The binder covers a largely helical surface of a helix-turn-helix type 11 domain-containing protein from Bacillota, where a patch of isoleucines and leucines is bordered by charged side chains. It is a 93-residue minibinder that meets this surface mainly through two helices. All structures and changes in binding described here are computed rather than measured, and come from a model that assesses predicted interfaces.

Target sequence: MAKNHPPAQADIIKIAAEAGARAALETLDKEKRKAQKSRYDRRLRNTRMLLRNYRMFKEHTSNAIFEKSQLDENAIDILDMIYEASSESEVFVESIKRSVARTRIIITHIDEMLNIYEIICSRSDKPEDDRRYRVIKALYIVDDILTVKEIAAAEHTDERTVYRDIDRATEKLSALIFGIDGLKKE

Starting binder sequence: NDDDDAGLSPEEKMKKRWKEFMLTFSVMIEVLGKKLKALIAEGAPPKTIRFTHKIYLKSQIGYVEVDAEDKGVNTDDVKMTLKTLRDQLDALN

This is the structural model for those sequences.
């Protein structure tokens, strides 16, 4: 009666090596997903910060003297600084405010990305995407400040839907505003 | 009900957000390319054209880099594409 042979030593070594390789690949995949989430969360935080300060930035540039320094900096370089300063985002927002030229560059970039966001929403088959664009504009961009309650009334919906619209619009805007900066290799 | 995420695990949700990010970014690149073409056709100021062109190239470089990183590839095609785009971006400076 033949017995089952235990795996040869070479087979045991191969099984252990394959298990180790699988564990290493799973660890690398988890680290990749963690890094993706961290970059995603950072972009969302910084986008919310820029939107909350949009009107203040706009007012800051409209009160400035007409003389402009022509910085070699562009919006991408400024956003790289903001993206890298994830734990110091308020410090970089303050740094933007100290320079009218930087503030104008950032506002111009946000305005351009809002235009692209409008195009994305108008191409969508989902009617709620146009509403989400209008919600973001009403809350953060237009001169007349509206509350979430007022926006919900104007859109004939409830406040929960408006909060969800803000979240979904902010997700898209984070990709547009910070996507370029968040994609740079170190 | 507008809850796009109903029934998704946290992993599925992040994968969905990453796909949506890459799609949104690709549309941005398309729109920038069209904007650049329109600016050239209307005779916009050279600084405006150069600025839009830089953003267009940086966006393309970023897309290729992120897509290659996500797929774990560094083929000769990817390297040549990046070299071409980076050389074009450097020429604008």
């Amino acid at each position: 009666m033949a017995k089952n042979h235990p795996p040869a030593q070479a087979d045991i070594i191969k099984i252990a090596a394959e298990a180790g390789a699988r564990a290493a690949l799973e660890t690398l995949d988890k680290e990749k997903r963690k890094a993706q989430k961290s970059r995603y969360d950072r972009r969302l935080r910084n986008t919310r910060m820029l939107l909350r300060n949009y009107r203040m930035f706009k007012e800051h540039t409209s009160n400035a003297i007409f003389e402009k320094s022509q910085l070699d900096e562009n919006a991408i370089d400024i956003l790289d600084m903001i993206y890298e300063a994830s734990s110091e985002s308020e410090v970089f927002v303050e740094s933007i405010k100290r320079s009218v030229a930087r503030t104008r560059i950032i506002i111009t970039h946000i305005d351009e990305m809002l235009n692209i966001y409008e195009i994305i929403c108008s191409r969508s088959d989902k009617p709620e995407d146009d509403r989400r664009y209008r919600v973001i504009k009403a809350l953060y961009i237009v001169d007349d400040i509206l509350t979430v309650k007022e926006i919900a009334a104007a859109e004939h919906t409830d406040e929960r839907t408006v909060y969800r619209d803000i979240d979904r619009a902010t997700e898209k805007l984070s990709a547009l505003i910070f996507g370029i900066d968040g994609l740079k290799k170190e | 009900n507008d809850d796009d995420d109903a029934g998704l695990s946290p992993e599925e949700k992040m994968k969905k957000r990453w796909k949506e990010f890459m799609l949104t970014f690709s549309v941005m690149i398309e729109v920038l390319g069209k904007k650049l073409k329109a600016l050239i056709a209307e005779g916009a100021p050279p600084k405006t054209i150069r600025f839009t062109h830089k953003i267009y190239l940086k966006s393309q470089i970023g897309y290729v880099e992120v897509d290659a990183e996500d797929k774990g590839v560094n083929t000769d095609d990817v390297k040549m594409t990046l070299k071409t785009l980076r050389d074009q971006l450097d020429a604008l400076n």

Mutations always refer to the binder. Each variant is compared with the parent sequence, meaning the best design at that point.

## Variant 1: M28E/K58E

Met28, in binder helix 1, rests against target Met113 and Leu176, while Lys58, in helix 2, forms a salt bridge with target Asp77. With both changed to glutamate, computed binding goes down sharply. No reliable pose is predicted, but plausible costs are a charge buried in a hydrophobic patch and repulsion from Asp77.

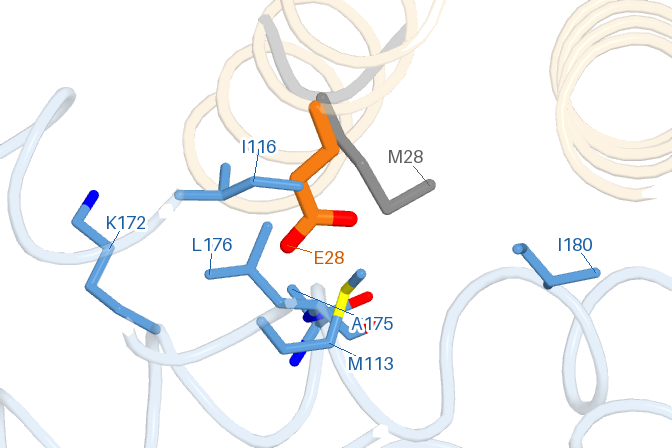
M28E is overlaid on the parent pose, with the old side chain gray, the new one orange, and target residues including Met113, Ile116 and Leu176 blue. Here and below, any dashes link polar atoms that lie close in one sampled model; a bond that most other predictions lack is treated as absent in the text.

## Variant 2: N1W/E11D

Asn1, in the binder's N-terminal loop, only grazes target Arg164, as Glu11 in helix 1 does target Arg33. Computed binding is essentially unchanged. Trp1 brushes target Arg160 and Asp11 has no lasting partner, suggesting that both positions are peripheral. Neither mutation is kept.

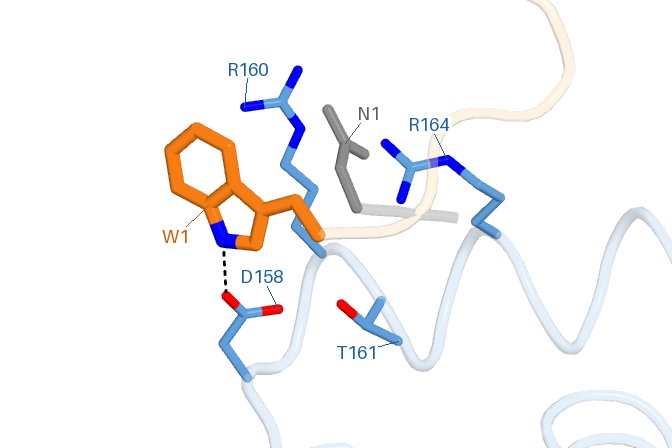
N1W is shown with target Asp158, Arg160, Thr161 and Arg164.

## Variant 3: E20S/E30T

Two helix 1 glutamates become small polar residues: Glu20 lies near the like-charged target Glu171, and Glu30 pairs with target Arg123. Computed binding goes down, and the variant cannot be placed with confidence. Losing the salt bridge may outweigh any relief from repulsion.

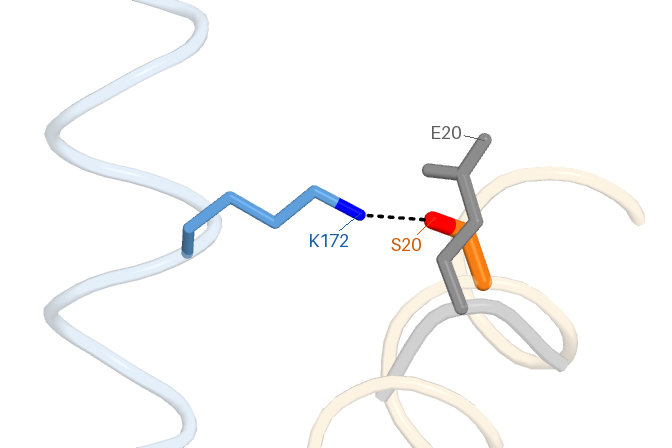
E20S is shown beside target Lys172.

## Variant 4: M28F/I29L

Binder Met28, which contacts target Met113 and Leu176, becomes aromatic, and its neighbour Ile29, with no steady contact, becomes leucine. The pair brings computed binding down. The pose is uncertain, though a rigid ring may fit poorly where flexible methionine can adapt.

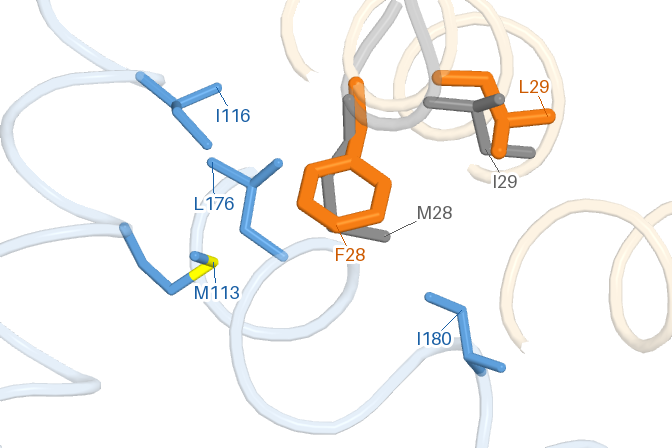
M28F/I29L is shown with target Met113, Ile116, Leu176 and Ile180.

## Variant 5: E20G/V66L

Binder Glu20 sits near target Glu171, and Val66 in helix 2 leans on target Leu183. Replacing both sends computed binding far down and leaves no dependable pose. Glycine may destabilize helix 1, or the larger leucine may crowd Leu183.

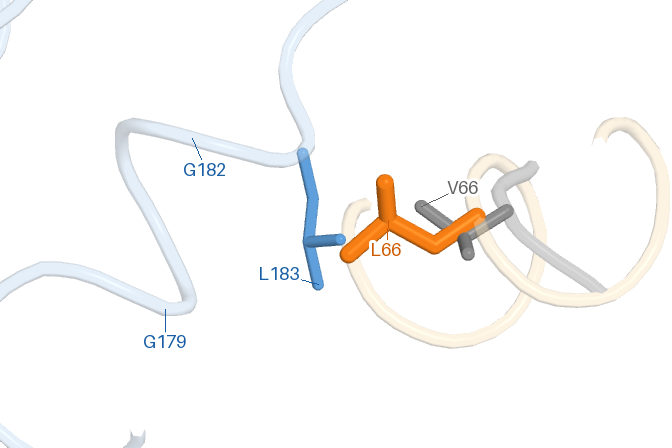
V66L is overlaid on the parent pose near target Gly179, Gly182 and Leu183.

## Variant 6: K47N/K58L

Helix 2 loses two lysines: Lys47, which has no stable target contact, and Lys58, the partner of target Asp77. Computed binding goes up substantially, and this variant becomes the parent sequence.

Asn47 settles against target Asp72 and Ile76, whereas Leu58 makes no consistent contact. The binder shifts so that its Glu20 pairs with target Lys126, its Leu23 meets target Ile120, and its Thr24 hydrogen-bonds to target Lys172. Salt bridges to target Arg168 and Glu171 are lost. The gain may reflect this broader reseating and cannot be assigned to either mutation alone.

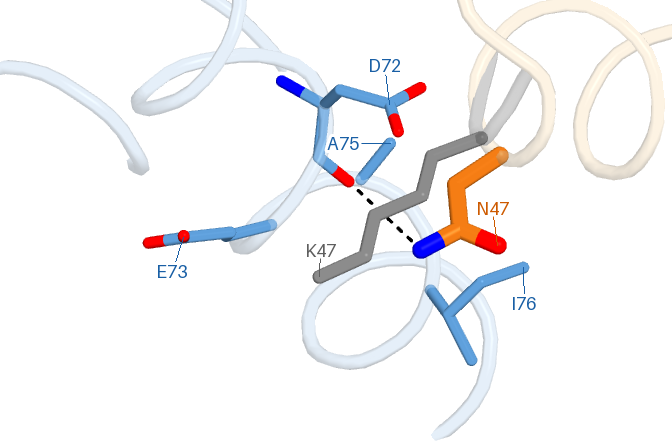
K47N is shown with target Asp72, Glu73, Ala75 and Ile76, the old binder overlaid on the new pose.

## Variant 7: F21L/L23I

In binder helix 1, Phe21 contacts target Leu183 and Leu23 contacts target Ile120. Computed binding holds about level after both are replaced, and the parent sequence stays. Leu21 has no steady contact and Ile23 only skims Ile120, so the original contacts seem to contribute little.

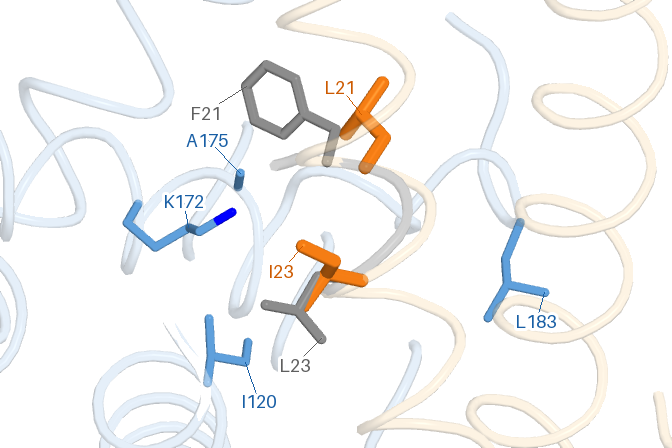
F21L/L23I is shown with target Ile120, Lys172, Ala175 and Leu183.

## Variant 8: T24D/L58K

Binder Thr24 lies against target Ile120 and Lys172, hydrogen-bonding to the latter; Leu58, which reverts to lysine, has no regular partner. Computed binding goes down. Asp24 gains a salt bridge with Lys172, but Lys58 does not recover its old one, and the shifted binder loses packing from its Leu23 and Val27. A carboxylate may be poorly suited to the edge of the hydrophobic patch, although the reversion could also be responsible.

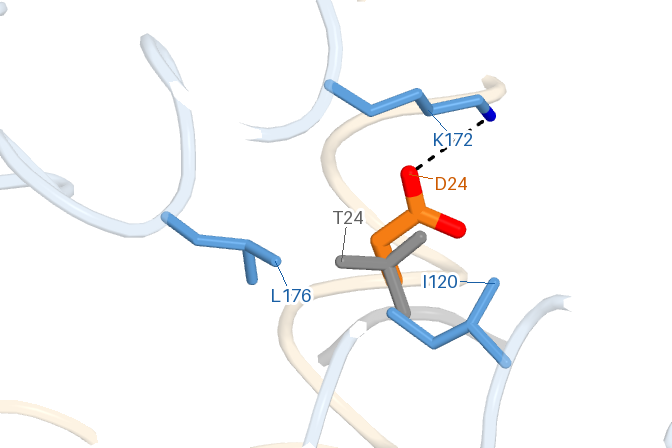
T24D is shown among target Ile120, Lys172 and Leu176.

## Variant 9: M28V/F51I

Binder Met28 now rests on target Ile116 and Leu176, and Phe51 in helix 2 on target Leu79. With smaller, branched residues at both positions, computed binding drops steeply. In an altered pose, Val28 touches target Ile13 and Ile116 but not Leu176, and Ile51 loses steady contact. Both side chains may be too short to preserve the packing.

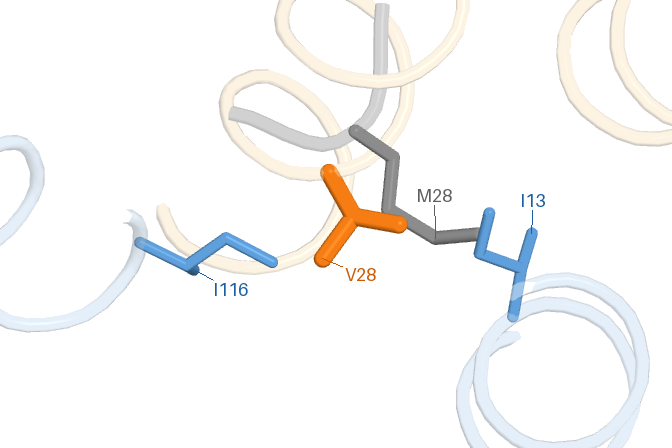
M28V is shown with target Ile13 and Ile116, the old binder overlaid on the new pose.

## Variant 10: D2T/M28Y

Asp2 in the binder's N-terminal loop pairs with target Arg164, while Met28 contacts target Ile116 and Leu176. Computed binding goes down by a wide margin, and no trustworthy pose emerges. Threonine cannot keep the salt bridge, and tyrosine probably brings too much bulk and polarity to the patch.

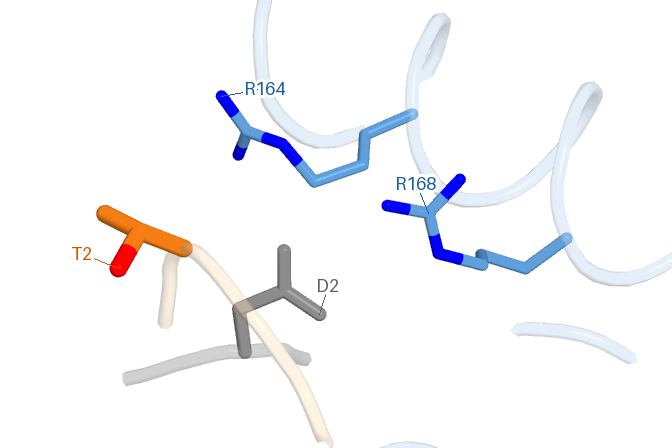
D2T is shown with target Arg164 and Arg168.

## Variant 11: K16Y/N47F

Lys16 in binder helix 1 lies close to the like-charged target Lys126, and Asn47 touches target Asp72 and Ile76. Computed binding goes up, so both mutations enter the parent sequence.

Phe47 keeps those contacts and adds target Leu71, while binder Glu65 gains a salt bridge with target Lys184. Tyr16 has no persistent contact. Reduced repulsion, broader packing or both could explain the rise.

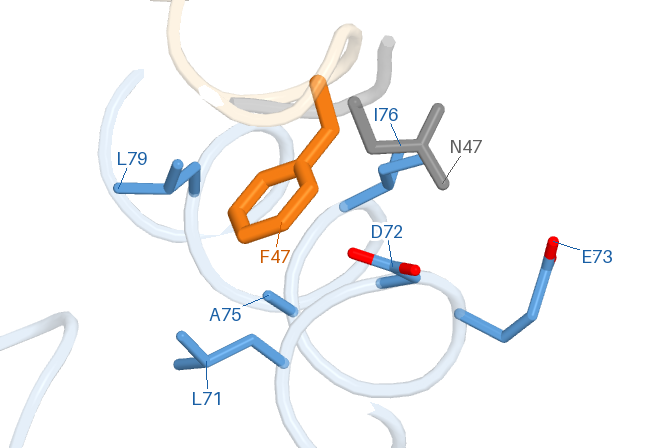
N47F is shown with target residues including Leu71, Asp72 and Ile76.

## Variant 12: M28L/G62Q

Binder Met28 sits among target Ile116, Leu176 and Ile180, and Gly62 in helix 2 just reaches target Lys184. These mutations take computed binding down. Leu28 exchanges Ile180 for target Met113, and Gln62 contacts target Gly179 and Ile180, hydrogen-bonding to the latter's backbone. However, the binder moves and loses salt bridges to target Asp125 and Arg132, which may outweigh the local gains.

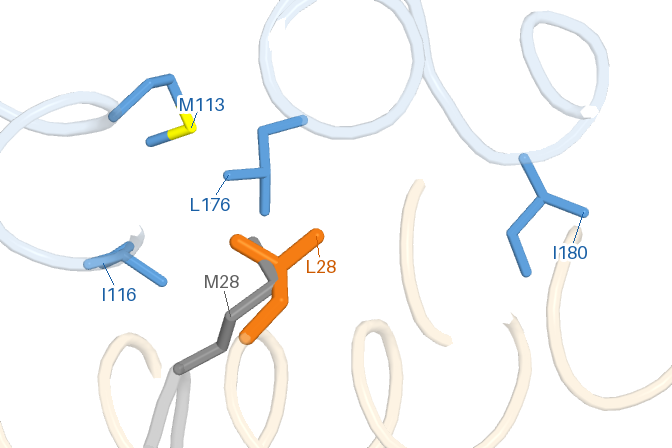
M28L is shown among target Met113, Ile116, Leu176 and Ile180.

## Variant 13: D4W/V27I

Binder loop residue Asp4 lightly touches target Arg168, whereas Val27 in helix 1 nestles against target Ile119, Ile120 and Arg123. Computed binding falls sharply. Trp4 remains marginal, Ile27 loses Arg123, and the pose shifts, again breaking the bridges to target Asp125 and Arg132. An extra methyl group may overfill a snug site, though an effect of the tryptophan cannot be excluded.

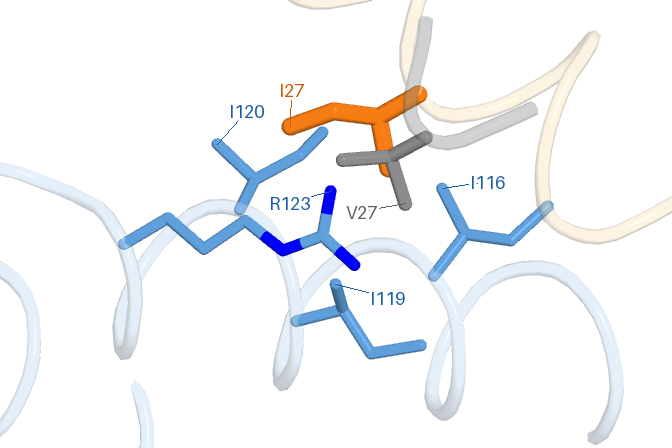
V27I is shown with target Ile116, Ile119, Ile120 and Arg123.

## Variant 14: N1K/K19N

Binder Asn1 grazes target Glu128 and Arg132, and Lys19 in helix 1 pairs with target Asp125. Here computed binding goes down. Neither new residue holds a contact, and binder Asp2 loses its bridge to Arg132. A new hydrogen bond from binder Tyr16 to target Lys126 apparently fails to offset the lost charge pairs.

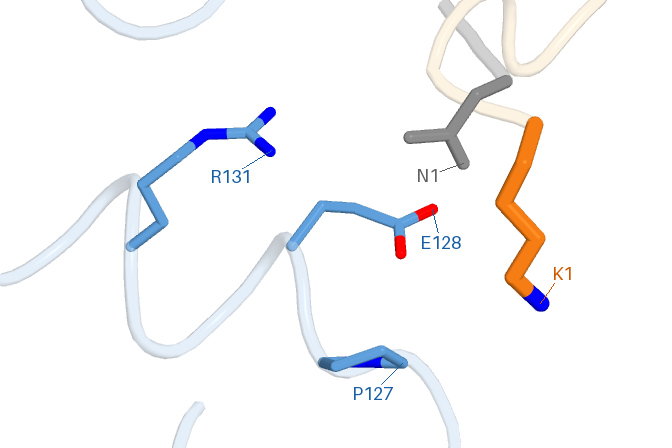
N1K is shown with target Pro127, Glu128 and Arg131.

## Variant 15: F21L/F47N

Binder Phe21 lies against target Leu183 and Lys184, and Phe47 against target Leu71, Asp72 and Ile76. With both rings replaced, computed binding goes up, and the mutations are kept.

Leu21 retains both partners, while Asn47 hydrogen-bonds with Asp72 through side-chain and backbone atoms. Binder Pro45 gains contact with target Lys68 and Asp72, and binder Arg17 hydrogen-bonds to the Leu183 backbone. Since F21L was part of a neutral pair earlier, the polar network is a plausible source of the gain. This also hints that K16Y mattered in variant 11, but no variant isolates either effect.

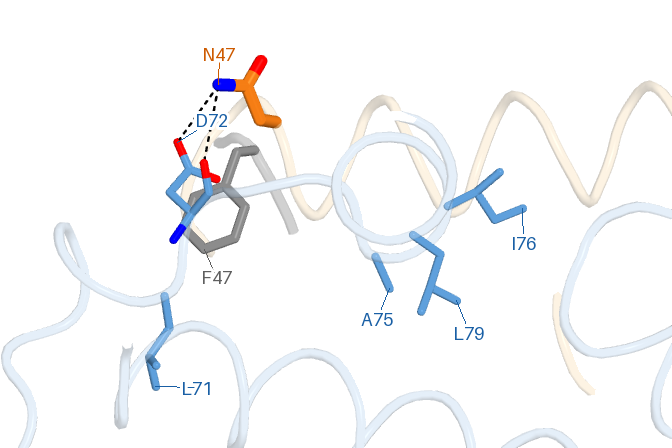
F47N is shown with target Leu71, Asp72, Ala75, Ile76 and Leu79.

## What the predictions favor

The best design overall is variant 15, which carries K16Y/F21L/K47N/K58L. It has a confidently predicted interface and computed binding far above that of the start.

Final binder sequence: NDDDDAGLSPEEKMKYRWKELMLTFSVMIEVLGKKLKALIAEGAPPNTIRFTHKIYLLSQIGYVEVDAEDKGVNTDDVKMTLKTLRDQLDALN

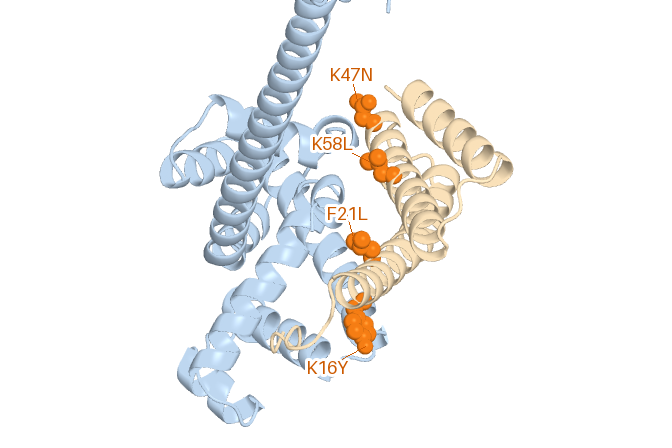
The final complex is shown with the target pale blue, the binder pale orange, and side chains that differ from the start as orange spheres.

Because the mutations come in pairs, preferences at single positions are inferences. The predictions favor a hydrophobic face on helix 1, with binder Val27 and Met28 fitted against target Ile116, Ile119, Ile120, Leu176 and Ile180, supported by binder Phe25, Val31 and Leu32. Position 27 appears to need a compact side chain and position 28 a long, flexible, nonpolar one: every variant that replaces Met28 lowers computed binding. Leucine suffices at position 21. On helix 2, the favored arrangement has Asn47 hydrogen-bonding to target Asp72, Phe51 against target Ile76, and Leu58 against target Ile180.

Around this core, the predictions favor a neutral hydrogen-bonding residue at binder position 24 and complementary charges, such as binder Glu30 opposite target Arg123. They argue against charge or added bulk in the central patch, the removal of polar partners around helix 1, and local gains that displace the rest of the interface.